These notes follow one binder as it was redesigned against a domain of the ubiquitin ligase HERC4 from Polyphaga, a protein of the family that tags other proteins with ubiquitin. The binder was a 74-residue miniprotein. The structures and the outcomes below were all computed, and nothing here was measured in a laboratory.

Target, HERC4 domain: MFGWGSTIHGELGLGGIEDEHVLTPTVLDWYLANTVVEAALGDNHTLLLSSDGNIFSCGNNDYGQLGHDLPRKRPQLVSGLSAHQITHIACGSMHSMALNRWGQVFTWGSDYHGQLGQQIGENIQPVPKIVKSLAKYHVVQICCGQRHSMALTNSELYHFLLAVSIHRGEILQLF
Starting binder: HDSLMRVVMEFRVDDEEALRDVEDIERTASRALAKQAGSPDRVAAELTQDGTRARIDILARLPGPRRLRLILIQ

Structure prediction before any mutation:
Amino acid sequence: MFGWGSTIHGELGLGGIEDEHVLTPTVLDWYLANTVVEAALGDNHTLLLSSDGNIFSCGNNDYGQLGHDLPRKRPQLVSGLSAHQITHIACGSMHSMALNRWGQVFTWGSDYHGQLGQQIGENIQPVPKIVKSLAKYHVVQICCGQRHSMALTNSELYHFLLAVSIHRGEILQLF
Amino acid sequence: HDSLMRVVMEFRVDDEEALRDVEDIERTASRALAKQAGSPDRVAAELTQDGTRARIDILARLPGPRRLRLILIQ
């Protein structure tokens, strides 16, 4: 059985529930053993952030958006991030994003539209990788649209800064 | 004292998919800023007269002496 609330163990919705009246014992046991503090929903995949700073993912992985090769019909640990103490997550349609407690940003999944902010030479990044172009900022919030990503940073500058765009791995600052 | 933040972005719009992307960018930016400041004071997304470019212009008031920067990855 799945359920949800602000602080309860459990399901963050019934989307993607299999066509059964009762969920399998394994899925229920997972939610009983983990405290989910945030969920992010892509078009066909889900990220779950646990209170201990780990990410679990399930759903579609055609673009590497799960960040692992484990079975995808139940939440599985994204082990590439296990040391990073994640505090925020976000999903686009076919890509994934995470922010750790040190202000570092990781992206993975589809890069067909440059949404990963990395110069990877491939259209897919199936392993979470740090976004090096953001390393000079202290990122405090992340968001995703369908085929783009956004980061909100603290600024040390005294001026109001309007926006900075990363286009194909390069930062474009907008005024 | 509150701080003012203005986000201005302009995009070439070559087809319907590009227009949908611009609309999604406006919604995502507004949502990100709303988490920091509540509703923006002003939000505008407009096409040029020939429909080849789109401009997003968002004005938000941030509580206190805050200096934030919004970074778009595309």

The starting design met the target with two elements. Its first helix lay over the target stretch from Q141 to L152. There binder E17 and D21 formed salt bridges with target R147, binder T28 sat among C143, C144, G145, H148 and M150, and binder K35 rested on Q141. Its last strand, binder residues 68 to 73, ran beside two target strands and was hydrogen-bonded to them through its backbone. Along that strand L70, I71, L72 and I73 turned nonpolar side chains towards the target. Binder M9, on the first strand, touched target L174. Each design below was compared with the working design, meaning the best one so far.

The first design changed R69→S, in the binder's last strand. It was far superior by the score and became the working design. R69 had rested on target Y137 and V164. S69 kept the backbone hydrogen bond to target T153, lay against L157 and L162, and used its side chain to hydrogen-bond to the backbone of L161. A likely reason is that a small, uncharged side chain suited these largely nonpolar neighbors better than a long, charged one.

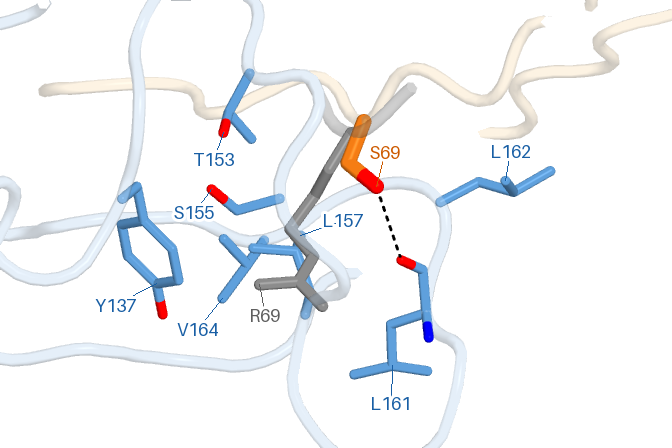
R69→S in close-up, with the old side chain gray, the new one orange and target residues including Y137, T153, L161 and V164 in blue. Throughout, dashed lines are the polar contacts of just the one model drawn; the discussion ignores those that don't recur across predictions.

Next came K35→R + Q74→H, one change on the helix and one at the binder's last residue. By the score this design was far inferior, so the working design stayed. K35 had rested on target Q141, while Q74 had paired through its backbone with I166 and H167. With both changes made, the model no longer settled on a reliable bound arrangement, so the new contacts could not be read. Arginine keeps lysine's positive charge, so lost charge at 35 was not the cause. The contacts did not explain the result or separate the two changes.

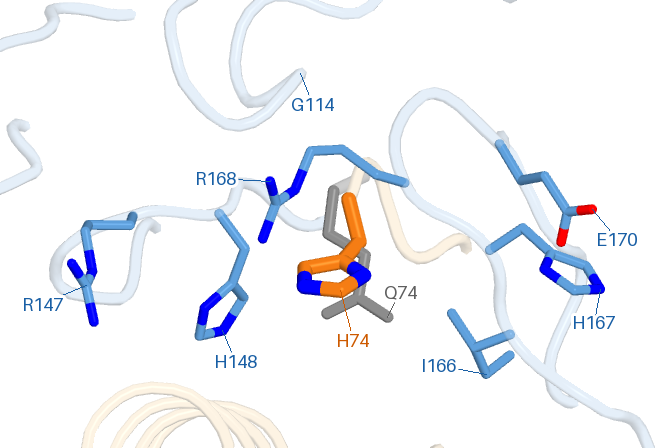
Q74→H in close-up, with target residues including H148, I166 and H167.

The following design combined D24→L + K35→M + L68→F. It too was far inferior by the score and was set aside. In the working design, D24 had hydrogen-bonded through its side chain to the backbone of target Q146, K35 had rested on Q141, and L68 had touched N154. The model gave no dependable placement for the altered binder. Leucine cannot replace aspartate's side-chain hydrogen bond, which may have contributed, but three changes were made at once and none could be singled out.

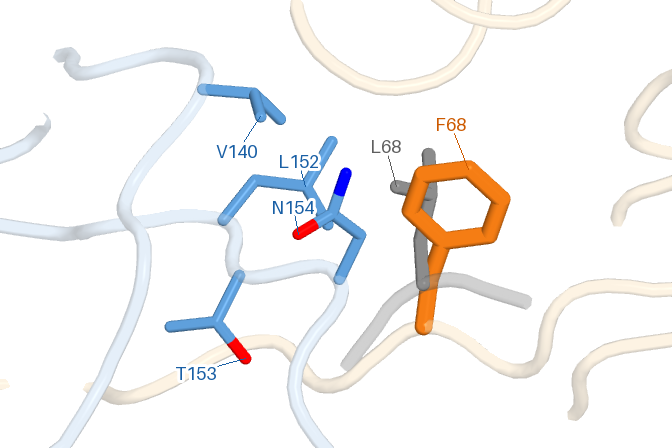
L68→F in close-up, with target residues V140, L152, T153 and N154.

A single change followed, L70→E, in the middle of the last strand. The score put it far below the working design, which was kept. L70 had lain against target M150 and L152 while its backbone paired with L162 and V164. With glutamate there, the predicted complex lost its definition. The probable reason is simple: a negative charge had been placed where the target offered nonpolar side chains.

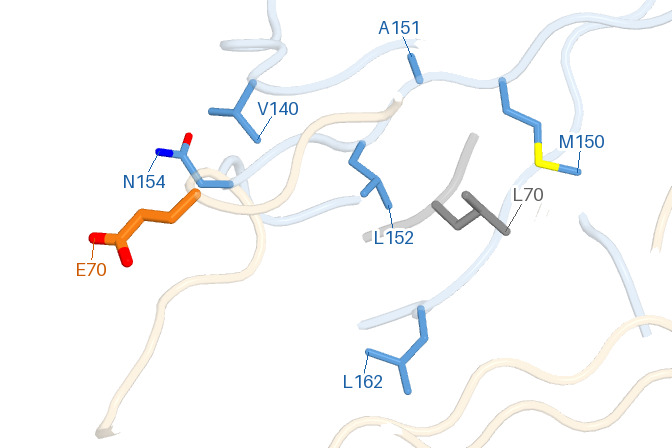
L70→E in close-up, laid onto the earlier design's pose, with target residues including M150, L152 and L162.

Then A29→F + L72→I was tried, pairing a helix position with one on the last strand. The design was far inferior by the score and was not carried forward. A29 had been a small contact on target M150. L72 had covered H148, M150 and L174, with backbone hydrogen bonds to V164 and I166. No trustworthy pose came back. Phenylalanine is much larger than alanine and may have crowded the helix against M150, but this design alone could not say which change did the harm.

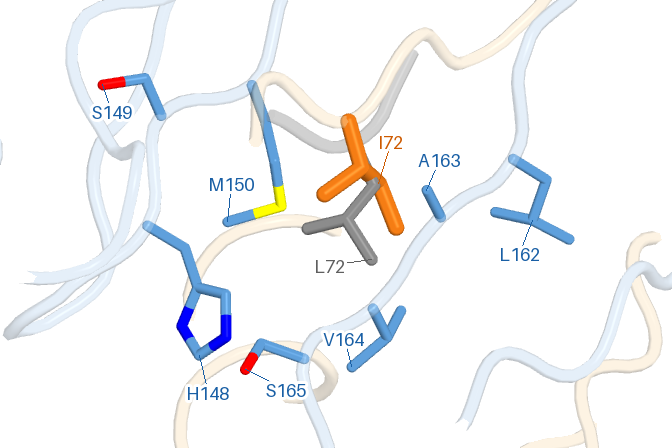
L72→I in close-up, with target residues including H148, M150, V164 and S165.

The next design carried M9→H + L72→F + Q74→E. Again the score was far inferior, and the working design was unchanged. M9 had met target L174, L72 had met H148, M150 and L174, and Q74 had bonded through its backbone to I166 and H167. The model could not place the new version with confidence. Trading nonpolar methionine for polar histidine may have weakened the contact with L174. The effects of the other two changes could not be told apart from it.

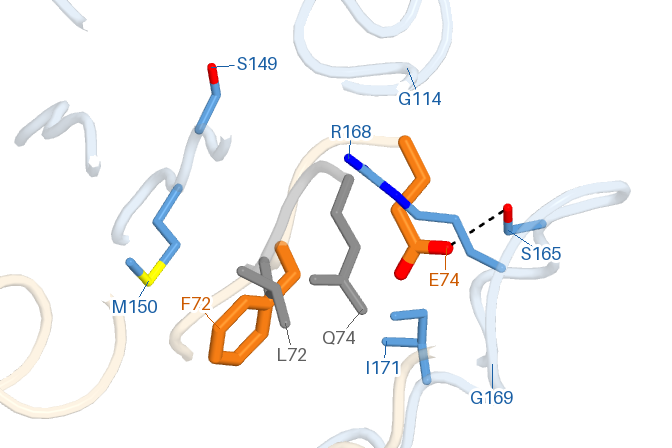
L72→F and Q74→E in close-up, with target residues including M150, S165 and R168.

Attention moved to the first strand with R6→L + V8→S. This design was far inferior by the score, and the working design held its place. Neither residue had done much at the interface: R6 had only grazed target L162, and V8 had only grazed F175. Afterwards L6 brushed F175 and S8 brushed V164. The larger differences lay elsewhere. L70 lost its backbone hydrogen bonds to L162 and V164, and I71 lost its contact with V164, although F11 gained one with I166. The weaker strand pairing may account for the result, but how the two changes caused it was unclear.

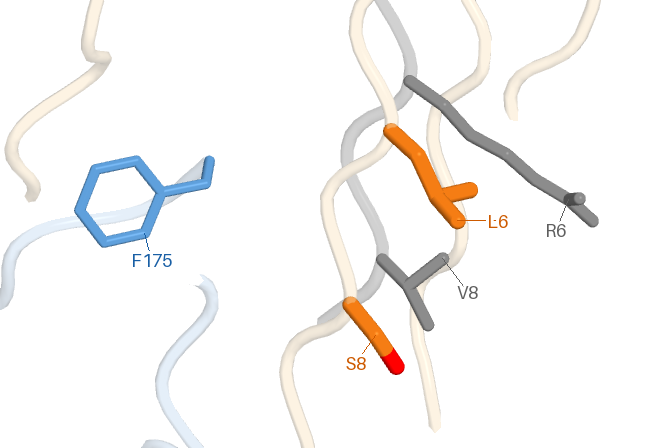
R6→L and V8→S in close-up, with target residue F175.

E26→R + S30→F + S69→E came next. By the score the design was plainly inferior, and it was dropped. Binder residues 26 and 30 touched nothing steadily on the target before or after. At 69, glutamate kept the backbone bond to target T153, added a hydrogen bond to that residue, and rested on S155. It gave up serine's contacts with L157 and L162 and its bond to the backbone of L161. Glutamate's charge may have been a poorer match for those leucines, though the other two changes could also have played a part.

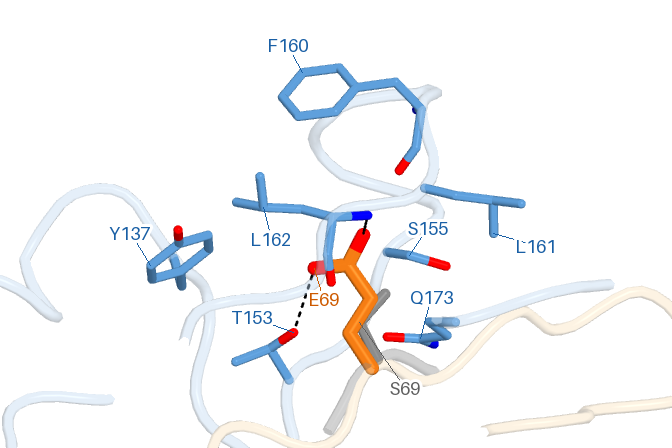
S69→E in close-up, with target residues including T153, S155, L161 and L162.

The next design made the changes A29→G + A54→V + Q74→A. It was superior by the score, by a plain margin, and became the working design. G29 now only brushed target M150, V54 stayed clear of the target, and A74 lost its backbone bonds to I166 and H167. The whole binder shifted slightly. A32, through its backbone, and Q36 both gained hydrogen bonds to Q141, while R31 lost its bond to the backbone of C144. The new bonds to Q141 may have helped, but the contacts as a whole did not clearly explain the gain, and credit could not be divided among the three changes.

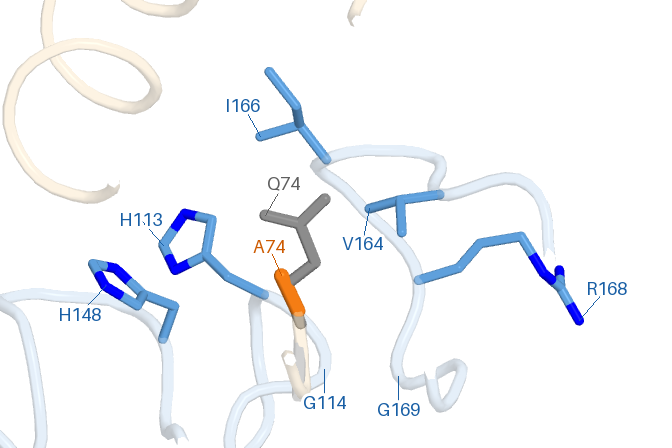
Q74→A in close-up, with target residues including H113, H148 and I166.

M5→V + I73→V trimmed two nonpolar side chains. The design was far inferior by the score, and the working design remained. M5 had barely met target L152. I73 had rested on Q115 and S149 and paired with S149 through its backbone. The model returned no reliable complex. Valine is smaller than either residue it replaced, so lost nonpolar contact was a possible cause, but so small a trim did not obviously account for so large a drop.

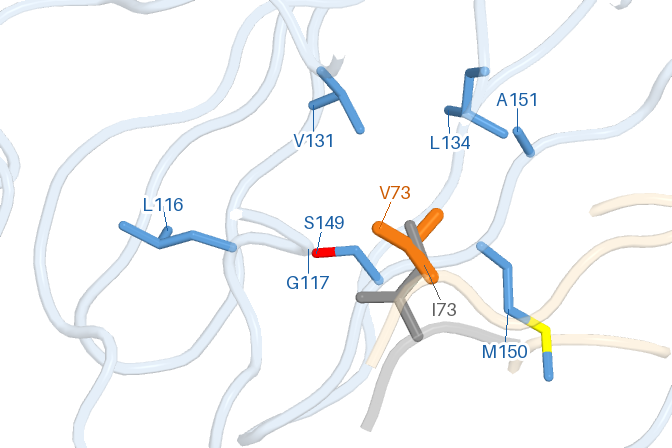
I73→V in close-up, with target residues including L116, L134, S149 and A151.

The binder's last residue was changed again in S30→K + A74→W. This design was superior by the score, again by a plain margin, and became the working design. K30 made no steady contact with the target. W74 lay against target H148, and its backbone bonded to I166 and H167, where alanine had only brushed past. The pose shifted a little, and R31 again reached the backbone of C144. Tryptophan's large aromatic side chain probably made better use of H148, though the change at 30 came with it.

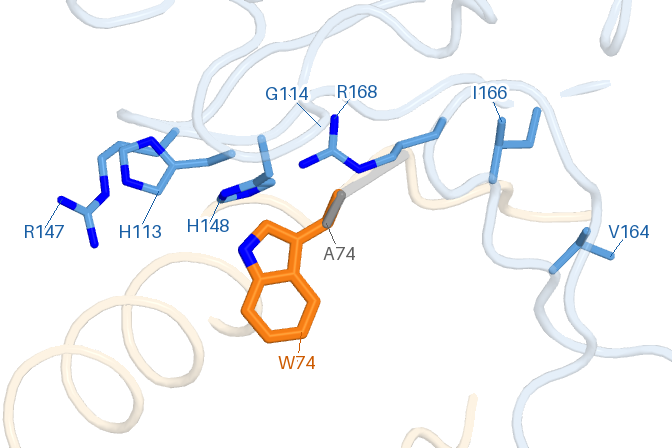
A74→W in close-up, with target residues including H113, H148 and I166.

L72→I was now tested alone. The design was plainly inferior by the score, so leucine stayed. L72 had touched both target H148 and M150. I72 kept M150 and the backbone bonds to V164 and I166 but lost H148. The two side chains are equal in size and both nonpolar, so the difference probably lay in shape: isoleucine did not cover H148 as leucine had.

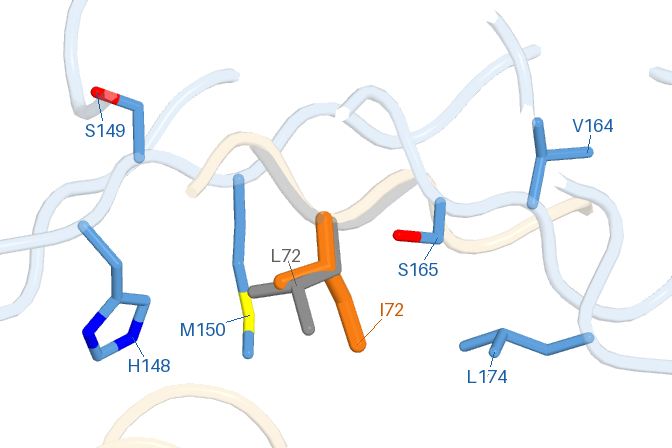
L72→I in close-up, with target residues including H148, M150 and V164.

T28→S, on the helix, was another single change. By the score it was level with the working design, which was kept. T28 had touched target C143, C144, G145, H148 and M150 and hydrogen-bonded to H148. S28 kept that bond and its contacts with H148 and M150 but no longer rested on the other three. The shared hydroxyl group probably preserved what mattered most here.

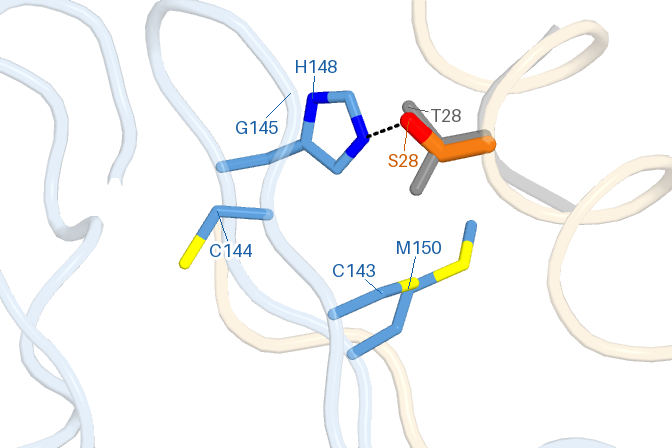
T28→S in close-up, with target residues C143, C144, G145, H148 and M150.

Three changes came together in E10→L + L70→D + L72→Y. The result was far inferior by the score, and the working design stood. E10 had only grazed target F175, L70 had rested on M150 and L152, and L72 had covered H148 and M150. The altered binder could not be placed reliably. Aspartate at 70, like glutamate before it, set a charge against nonpolar M150 and L152, which was a likely part of the trouble, though not separable from the rest.

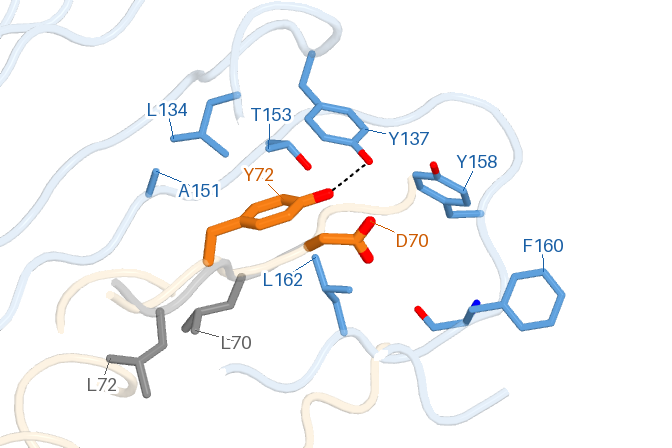
L70→D and L72→Y in close-up, with target residues including Y137, A151 and L162.

E26→M + S69→R + W74→Q revisited two familiar positions. By the score this design was plainly inferior, and it was not kept. M26 had no steady contact. R69 lay on target Y137 and L162 and kept the backbone bond to T153. Q74 still touched H148 but lost the backbone bonds to I166 and H167 that W74 had made. Losing those bonds and the aromatic ring may have outweighed arginine's extra contacts, but the changes were not tested apart.

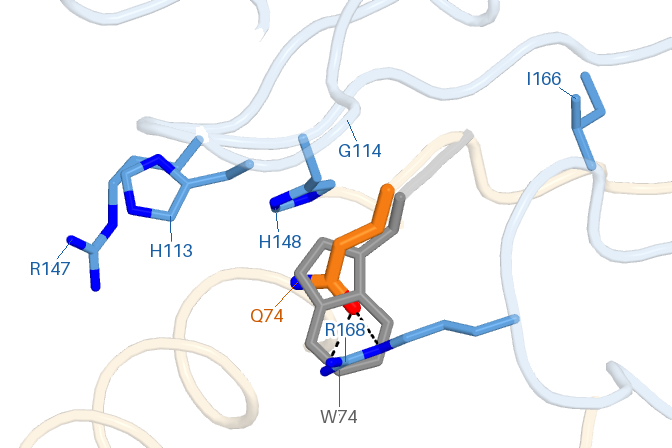
W74→Q in close-up, with target residues including R147, H148 and I166.

E10→M was a single change on the first strand. The design was far inferior by the score, and glutamate was retained. E10 had merely grazed target F175, and with methionine there the model found no dependable pose. So light a contact did not explain so large a loss. The cause may have lain within the binder itself, but nothing at the interface settled the matter.

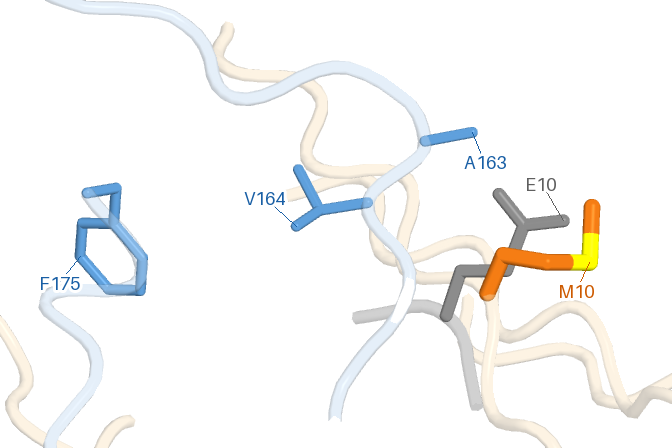
E10→M in close-up, with target residues A163, V164 and F175.

D21→E + K35→E + I71→S changed two helix positions and one on the last strand. The design was plainly inferior by the score, and the working design was kept. E21 held its salt bridge to target R147 and added one to R168, and E35 hydrogen-bonded to Q141. I71, however, had rested on L134, Y137, T153, V164 and I166, and S71 kept only its backbone bond to A151. Losing that nonpolar cover probably outweighed the polar gains, though no single change was isolated.

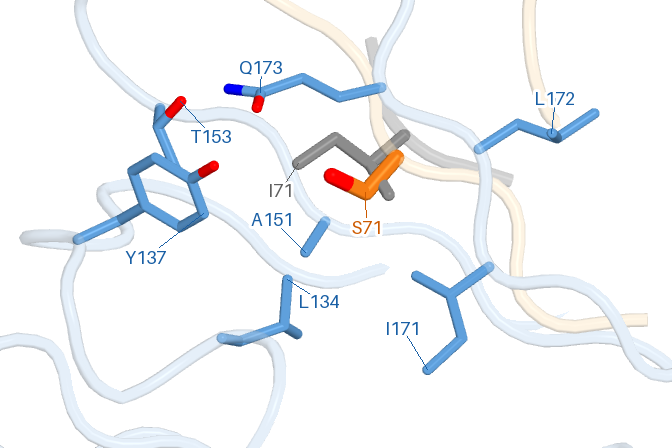
I71→S in close-up, with target residues including L134, Y137, A151 and T153.

The best design overall was therefore the one that brought in K30 and W74. It differed from the start at five positions, with G29, K30, V54, S69 and W74, and was far superior to it by the score.

Final binder: HDSLMRVVMEFRVDDEEALRDVEDIERTGKRALAKQAGSPDRVAAELTQDGTRVRIDILARLPGPRRLSLILIW

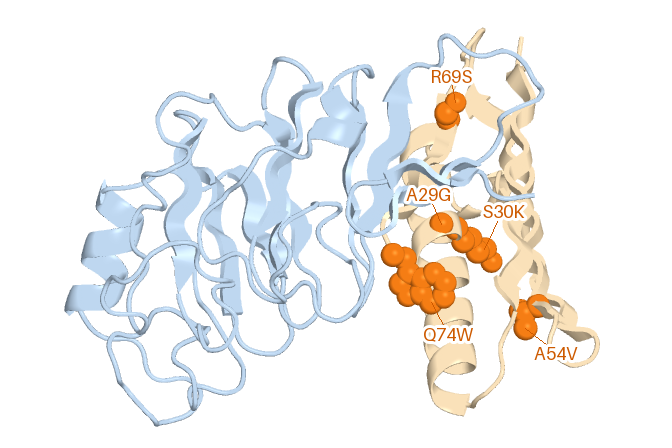
The whole final complex, with the target pale blue, the binder pale orange and the side chains that differ from the start as orange spheres.

What did this target want from a binder? The predictions favored a last strand that paired with the target through its backbone and kept nonpolar side chains facing it. Position 70 called for leucine: glutamate alone was far inferior, and aspartate failed in company. Position 72 also favored leucine, since even isoleucine alone lost ground. Isoleucine was the best choice seen at 71 and 73, although its replacements there were tried only alongside other changes. At 69, small, polar serine clearly beat arginine in a direct test, and no later charged replacement improved on it. At the binder's end, tryptophan against target H148 was the best residue tried, with the caution that it arrived together with K30.

On the helix, the predictions favored acidic residues at 17 and 21, facing target R147, and a hydroxyl at 28, where threonine and serine did equally well. Aspartate at 24 and lysine at 35 were worth keeping, but the evidence was weaker because their replacements were never tested alone. Position 29 seemed to prefer a small residue, again without an isolated test. Glutamate at 10 deserved protection although it hardly touched the target. The main things to avoid were charges facing target M150 and L152, the loss of nonpolar cover along the last strand, and the assumption that a residue with few contacts can be changed freely.